Client: The target is a DUF1330 domain-containing protein from Sphingomonadaceae.

Target sequence: MHGAFILTTVTITDSQSFGEYRAAVGQVNARLGGEMLVRGGVREVLEGDAIEGEIVVALGFADAEAARAYITSPEYRALAPMRERAGHFTIRLVA

Starting minibinder: SPKKERILRMLEPLLEKVEEVAKEVKGDEEKEKKVSVIARLVITGIETPEFTDEEKLALLGIALKFAEKVDPEIARMIKEIMKVAQ

Computed backbone of the complex, before any changes:
């Protein structure tokens, strides 16, 4: 049922800041988020250039337009400094 | 702007109160975590003065959700700032 999702990978650089960010963005997701499809850590890299231990999150949306509305929302944008403090994030829209 | 300057002046006493409450809840792990989130959100507001009014309101709204579970005075102070920001 999801025409798009936002794929986020994270290498945590400050565990306390990540915990704070995760709590804050959880409030945004409760109001604006799509469906949590994946949440986990990379246990093993089977092939290619990736980082073991990084966190992977996939948040599903009806389509790319809905995913963009979430990413550009004031609620999500206001948390960017906290996200930057927490780690190295790569955020991709997949459709 | 005078509105932006007013909001920044209101955030400083709010941060002082949050730090005071942080000392009071020491030992209560769940409240400590909530206070830590509130403090980070307030600090972000102070450190990012270029945020739009919508971003400031969104940031304060998130902080309010945590404050309501921790301390009524913090929640009241956030509500007062949100009235100015609107």
């Amino acid at each position: 049922m999801h025409g798009a999702f936002i794929l986020t990978t994270v290498t945590i650089t400050d565990s306390q800041s990540f915990g704070e960010y995760r709590a804050a963005v959880g409030q945004v997701n409760a109001r604006l988020g799509g469906e949590m499809l994946v949440r986990g850590g990379v246990r093993e890299v089977l092939e290619g250039d990736a980082i073991e231990g990084e966190i992977v999150v996939a948040l599903g949306f009806a389509d790319a337009e809905a995913a963009r509305a979430y990413i550009t929302s004031p609620e999500y944008r206001a948390l960017a400094p906290m996200r930057e403090r927490a780690g190295h994030f790569t955020i991709r829209l997949v459709a | 702007s005078p509105k932006k300057e007013r909001i920044l002046r209101m955030l400083e006493p709010l941060l002082e109160k949050v730090e005071e409450v942080a000392k009071e809840v020491k030992g209560d792990e769940e409240k400590e975590k909530k206070v830590s989130v509130i403090a980070r959100l307030v600090i972000t507001g102070i450190e990012t003065p270029e945020f739009t009014d919508e971003e400031k309101l969104a940031l304060l709204g998130i902080a309010l959700k945590f404050a309501e579970k921790v301390d009524p005075e913090i929640a009241r102070m956030i509500k007062e700032i949100m009235k100015v920001a609107q």

Consultant: Every structure and outcome here comes from computational prediction, with nothing measured in an assay.

Client: What does T48N do to the binder?

Consultant: It is predicted to be very harmful. Thr48, in a binder loop, only grazes the target's Pro81, yet with asparagine the binder has no reliable placement. So faint a contact does not explain the loss.

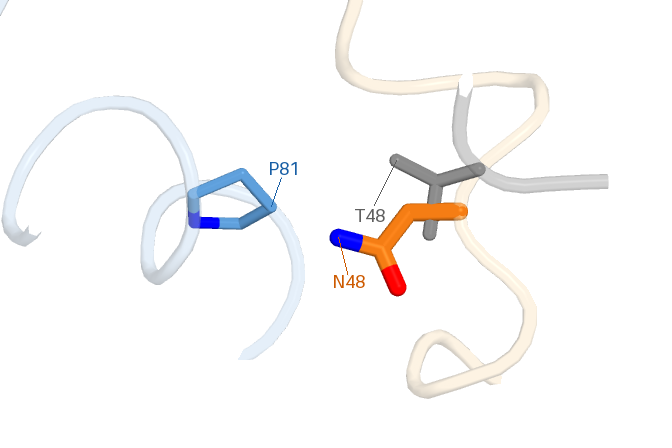
T48N overlaid on the earlier pose near Pro81, with the old side chain gray, the new one orange and target residues blue. The close-ups each come from a single predicted structure, whose polar contacts are dashed; the text counts only contacts that most of the models share.

Client: And V37I?

Consultant: This swap is predicted to be helpful and becomes the reference, the design to build on and compare against. On helix 2, Val37 touches the target's Glu20, while isoleucine also reaches Ala23. That extra nonpolar contact may be the benefit, although binder Ser36 stops resting against Glu20.

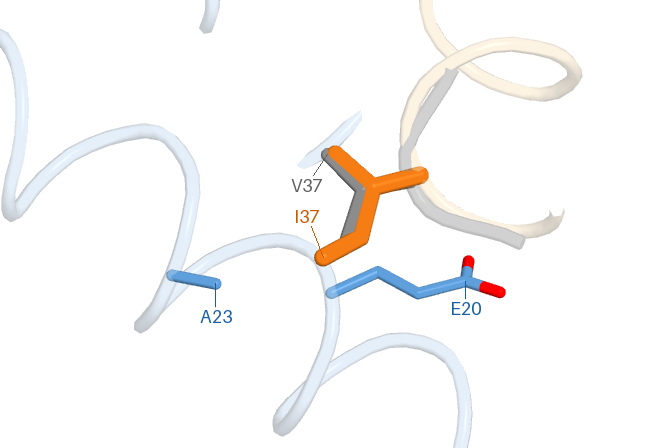
V37I beside the target's Glu20 and Ala23.

Client: How does F51V/F66Y fare?

Consultant: The pair is predicted to be very harmful. The binder's loop residue Phe51 covers target Ala78 and Pro81, and Phe66 on helix 3 meets Ala23, Ala24 and Gln27. Shrinking one ring to valine and adding a hydroxyl to the other leaves the docking uncertain, and either could be responsible.

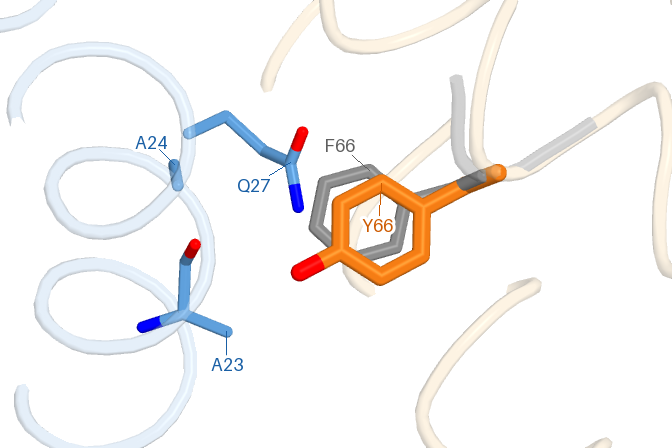
F66Y overlaid on the earlier pose, by target Ala23, Ala24 and Gln27.

Client: What about R40I?

Consultant: Severe harm is predicted, with no dependable complex. Arg40 on helix 2 lies against the target's Met82 and Arg85. Isoleucine removes a positive charge close to another, but probably lacks the reach to replace arginine.

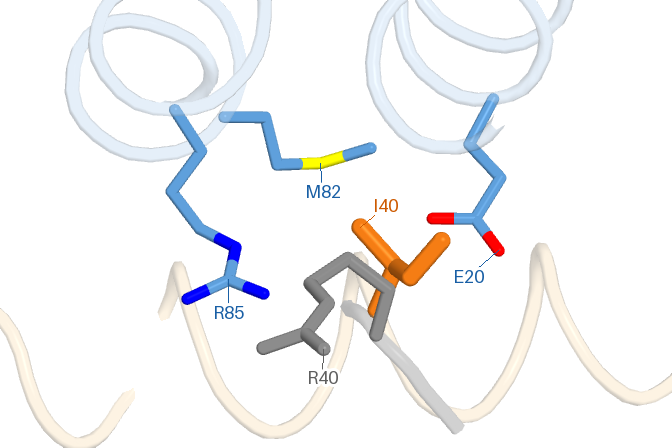
R40I overlaid on the earlier pose, by target Glu20, Met82 and Arg85.

Client: What comes of S36Y/E55W?

Consultant: It is predicted to be very harmful. Ser36 on helix 2 hydrogen-bonds to target Glu20, and Glu55 on helix 3 rests against Pro74 and Arg77. The variant finds no settled position, perhaps because one or both bulky rings crowd the interface.

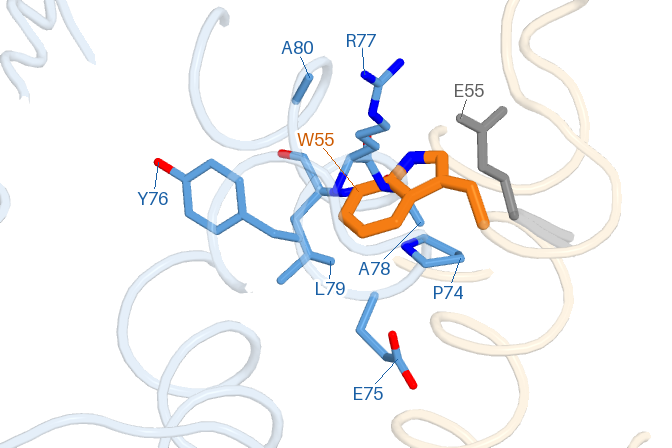
E55W overlaid on the earlier pose, near target Pro74, Arg77 and Ala78.

Client: And F66L?

Consultant: This is predicted to be highly harmful, leaving the binder's placement unclear. Leucine stays hydrophobic, but the small target residues Ala23 and Ala24, next to Gln27, may need a broad, flat ring to cover them.

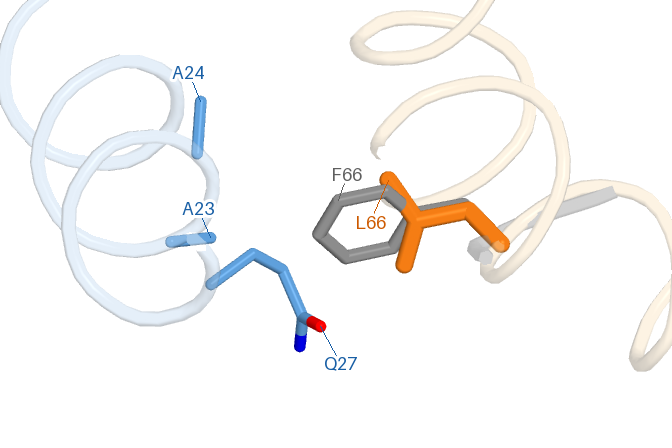
F66L overlaid on the earlier pose, by target Ala23, Ala24 and Gln27.

Client: What happens with I37W/E55W?

Consultant: Together they are predicted to be very harmful. Tryptophans replace the side chains facing target Glu20 and Ala23 at one spot and Pro74 and Arg77 at another, and no trustworthy arrangement emerges. Both rounds containing E55W fare badly, but neither isolates it.

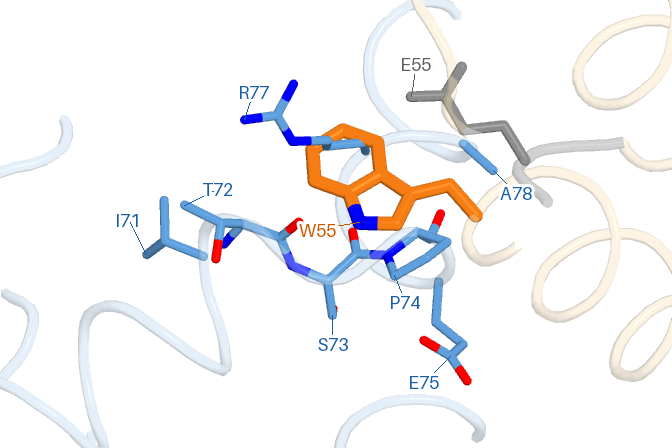
E55W overlaid on the earlier pose, near target Pro74, Glu75 and Arg77.

Client: How about F51W/K65N?

Consultant: The prediction is that it is very harmful. Trp51 keeps the contacts with target Ala78 and Pro81, and Asn65 on helix 3 hydrogen-bonds to Gln27, where Lys65 simply leans against it. These contacts do not explain the drop, and a new hydrogen bond evidently guarantees nothing.

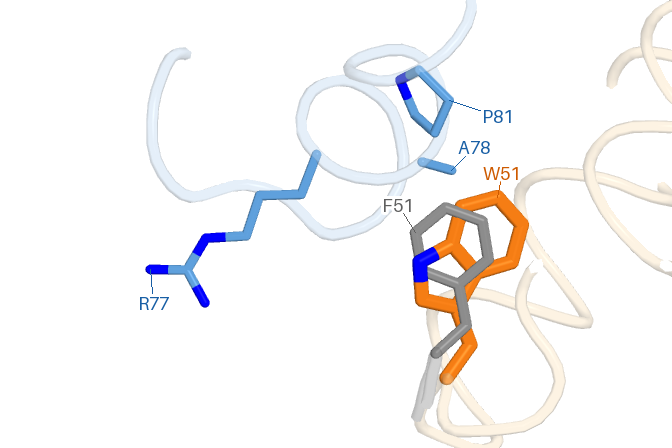
F51W beside the target's Arg77, Ala78 and Pro81.

Client: What does A58G/L59P do?

Consultant: It is predicted to be severely harmful. On helix 3, Ala58 sits against target Pro74 and Glu75, and Leu59 against Ala78. Glycine loosens helices and proline interrupts their backbone hydrogen bonds, which could be why the docking becomes unreliable.

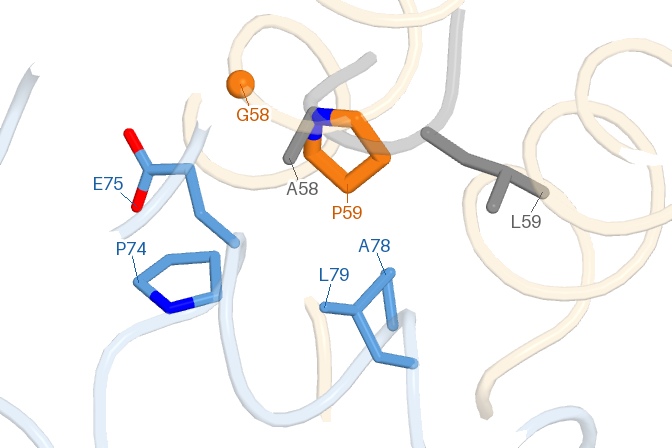
A58G/L59P beside the target's Pro74, Glu75, Ala78 and Leu79.

Client: And A58G alone?

Consultant: Even alone it is predicted to be very harmful, so the complex becomes uncertain without the proline. Alanine's methyl group may matter for touching target Pro74 and Glu75, for steadying the helix, or both.

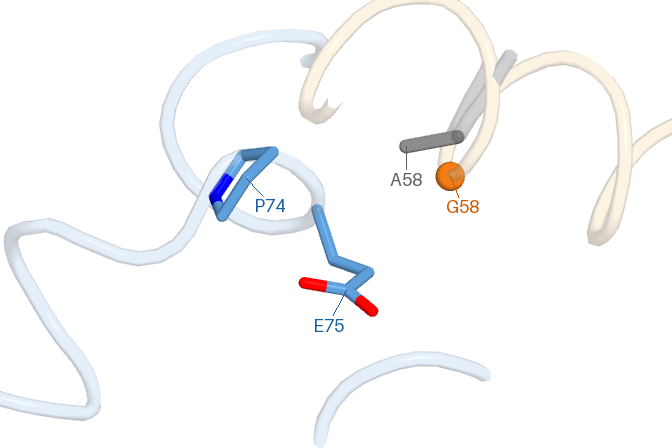
A58G overlaid on the earlier pose, by target Pro74 and Glu75.

Client: Where does F66I land?

Consultant: It is predicted to be very harmful, with no clear fit against target Ala23, Ala24 and Gln27. Neither isoleucine nor leucine stands in for phenylalanine, suggesting that shape counts here as well as hydrophobicity.

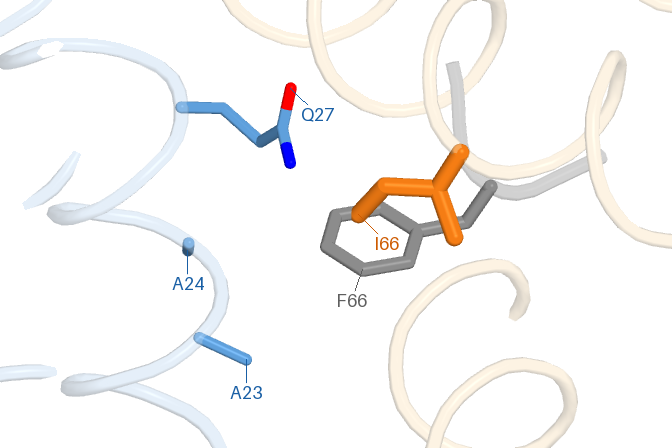
F66I beside the target's Ala23, Ala24 and Gln27.

Client: What about L41I?

Consultant: The swap is predicted to be helpful, and it joins V37I in the reference. Both side chains contact target Met82 from helix 2. Branching nearer the backbone might fit the methionine better, but the unchanged contact gives no clear reason.

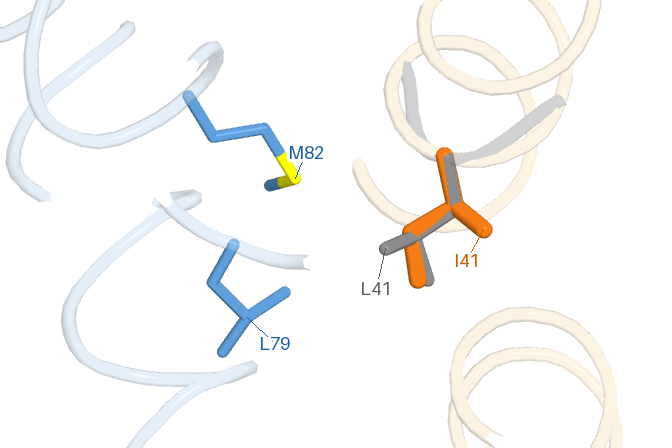
L41I beside the target's Leu79 and Met82.

Client: How does F51M/F66V do?

Consultant: A very harmful effect is predicted, and the binder cannot be placed with confidence. It loses the rings over target Ala78 and Pro81 and over Ala23 and Gln27. Earlier single swaps make position 66 a suspect, while the share of Met51 is unknown.

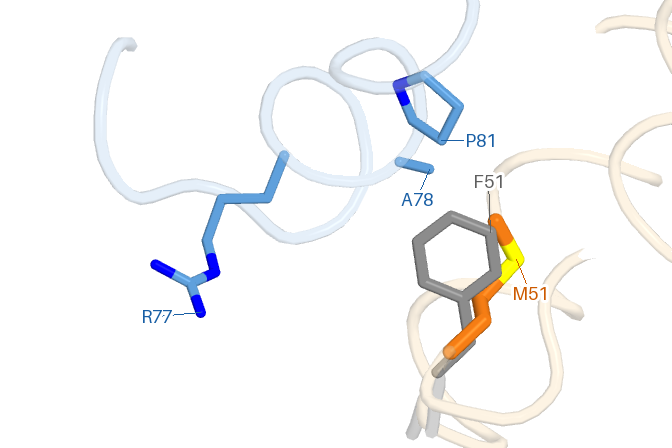
F51M beside the target's Arg77, Ala78 and Pro81.

Client: And E16K?

Consultant: It is predicted to be harmless, making essentially no difference, and is not carried forward. Binder position 16, on helix 1, has no lasting target contact with either charge. Elsewhere, binder Ile62 picks up target Val28 without evident benefit.

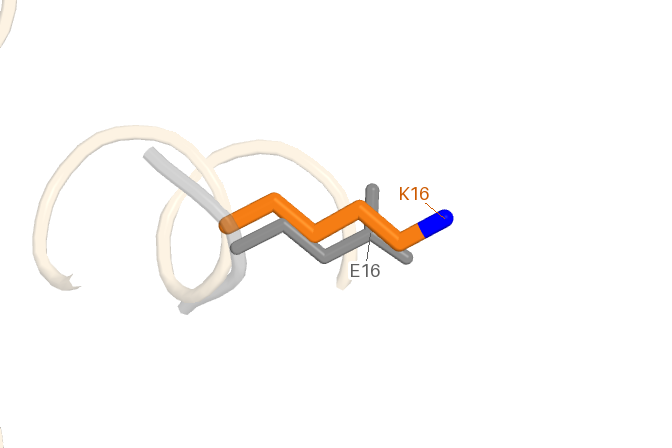
E16K, with no target residue near enough to draw.

Client: What comes of S36T/I37V?

Consultant: This pair is predicted to be helpful and becomes the reference, keeping Ile41. Ser36 hydrogen-bonds to target Gln16 and Glu20, whereas Thr36 nestles against Glu20. The restored Val37 only brushes Glu20, Ala23 and Ala24, giving up isoleucine's firmer contact. Meanwhile binder Arg40 gains packing against Glu20, and Ile62 against Val28. The binder may sit a little differently, but neither swap can take the credit alone.

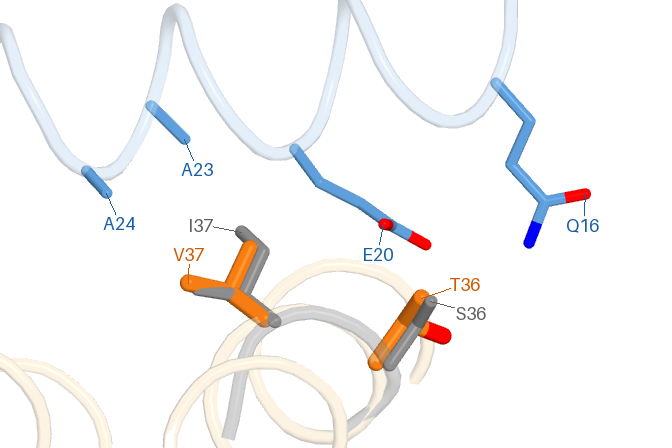
S36T/I37V beside the target's Gln16, Glu20, Ala23 and Ala24.

Client: What about R40L/E54P?

Consultant: It is predicted to be very harmful, with no convincing complex. Arg40 now forms a salt bridge with target Glu20 besides touching Met82 and Arg85, and Glu54 on helix 3 meets Pro74. Leucine cannot make that bridge, and proline may disturb the backbone. Either could contribute.

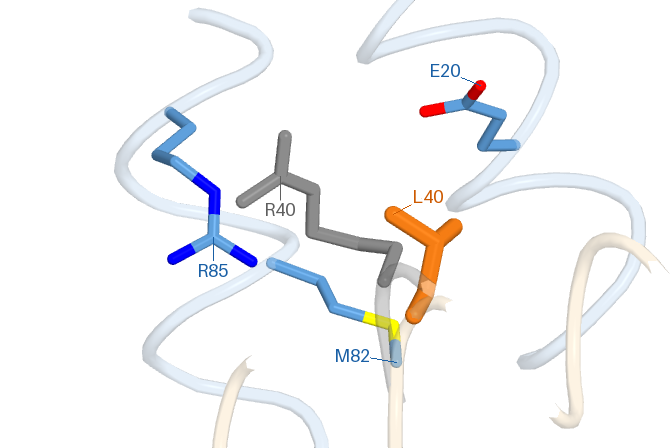
R40L beside the target's Glu20, Met82 and Arg85.

Client: And E55R?

Consultant: This swap is predicted to be highly harmful. Glu55 touches target Pro74 and forms a salt bridge with Arg77. Arginine would turn that attraction into repulsion, a plausible reason the placement becomes doubtful.

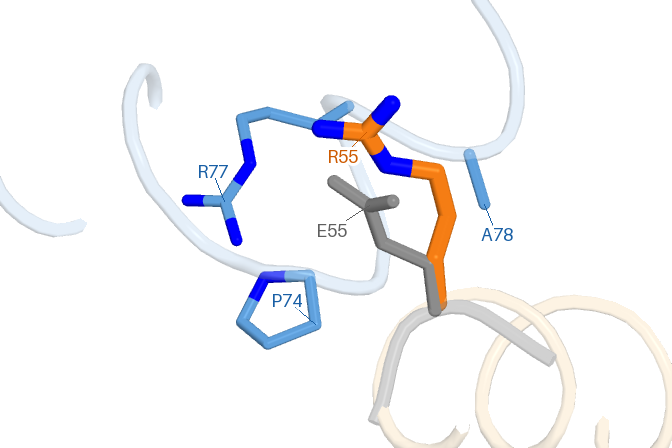
E55R overlaid on the earlier pose, by target Pro74, Arg77 and Ala78.

Client: How does T44L fare?

Consultant: It is predicted to be very harmful, leaving the docking unresolved. Thr44 on helix 2 fits against target Pro81. Leucine may be too large for that space, or the lost hydroxyl may matter.

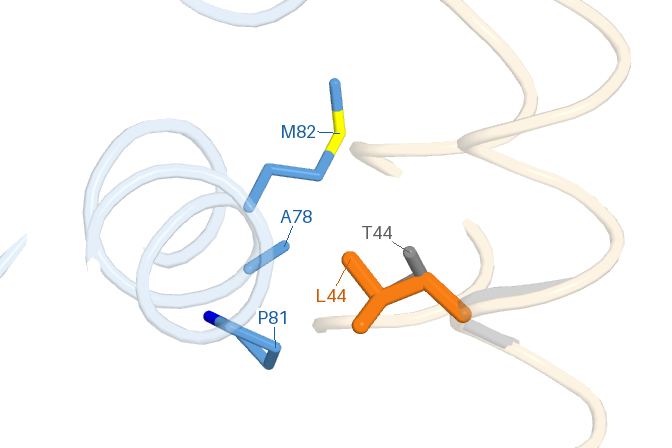
T44L overlaid on the earlier pose, by target Ala78, Pro81 and Met82.

Client: What does E55K do?

Consultant: Lysine is also predicted to be very harmful, with no secure position by target Pro74 and Arg77. Both positive replacements fare badly, as do the pairs containing tryptophan here, which is consistent with a need for the salt bridge.

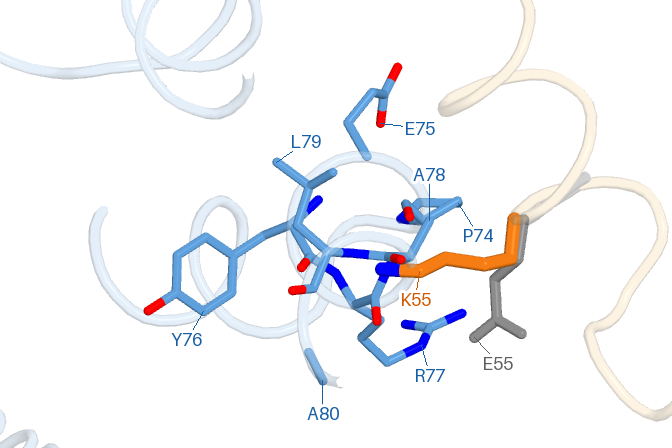
E55K overlaid on the earlier pose, near target Pro74, Glu75 and Arg77.

Client: Which design comes out best overall?

Consultant: The reference from the S36T/I37V round, which is predicted to be far better than the start. With position 37 back to valine, it differs only by S36T/L41I.

Its sequence is: SPKKERILRMLEPLLEKVEEVAKEVKGDEEKEKKVTVIARIVITGIETPEFTDEEKLALLGIALKFAEKVDPEIARMIKEIMKVAQ

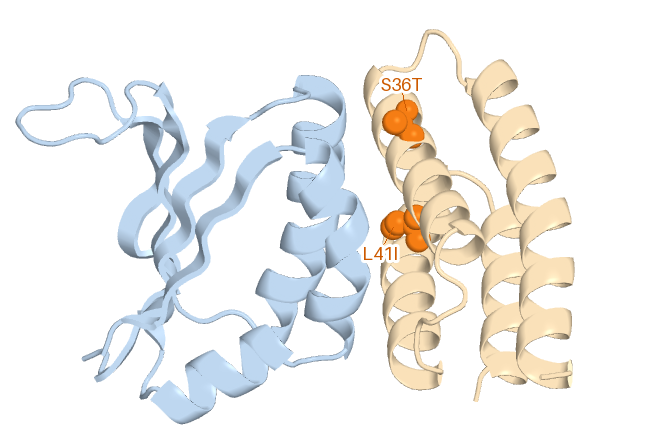
The final complex, with the target pale blue, the binder pale orange and side chains that differ from the start as orange spheres.

Client: So what does this target want from a binder?

Consultant: The predictions favor a close, largely nonpolar fit from helices 2 and 3 and the loop between them. Binder Phe66 covers target Ala23, Ala24 and Gln27, and Ile62 spans Ala24, Gln27, Val28 and Leu79. Binder Phe51 lies over Ala78 and Pro81, with Leu59 also on Ala78. Of these, only Phe66 is tested by single swaps. Compact side chains are favored at binder Ala58 and Thr44, opposite target Pro74 and Pro81, as is isoleucine at 41 against Met82. Thr36 and Val37 are favored as a pair near Glu20.

They also favor two charge pairs, binder Glu55 with target Arg77 and binder Arg40 with target Glu20. They argue against a positive charge at 55, shorter hydrophobic side chains at 40, aliphatic replacements at 66, leucine at 44 and glycine at 58. Combinations that add larger aromatic groups to the interface are also best avoided.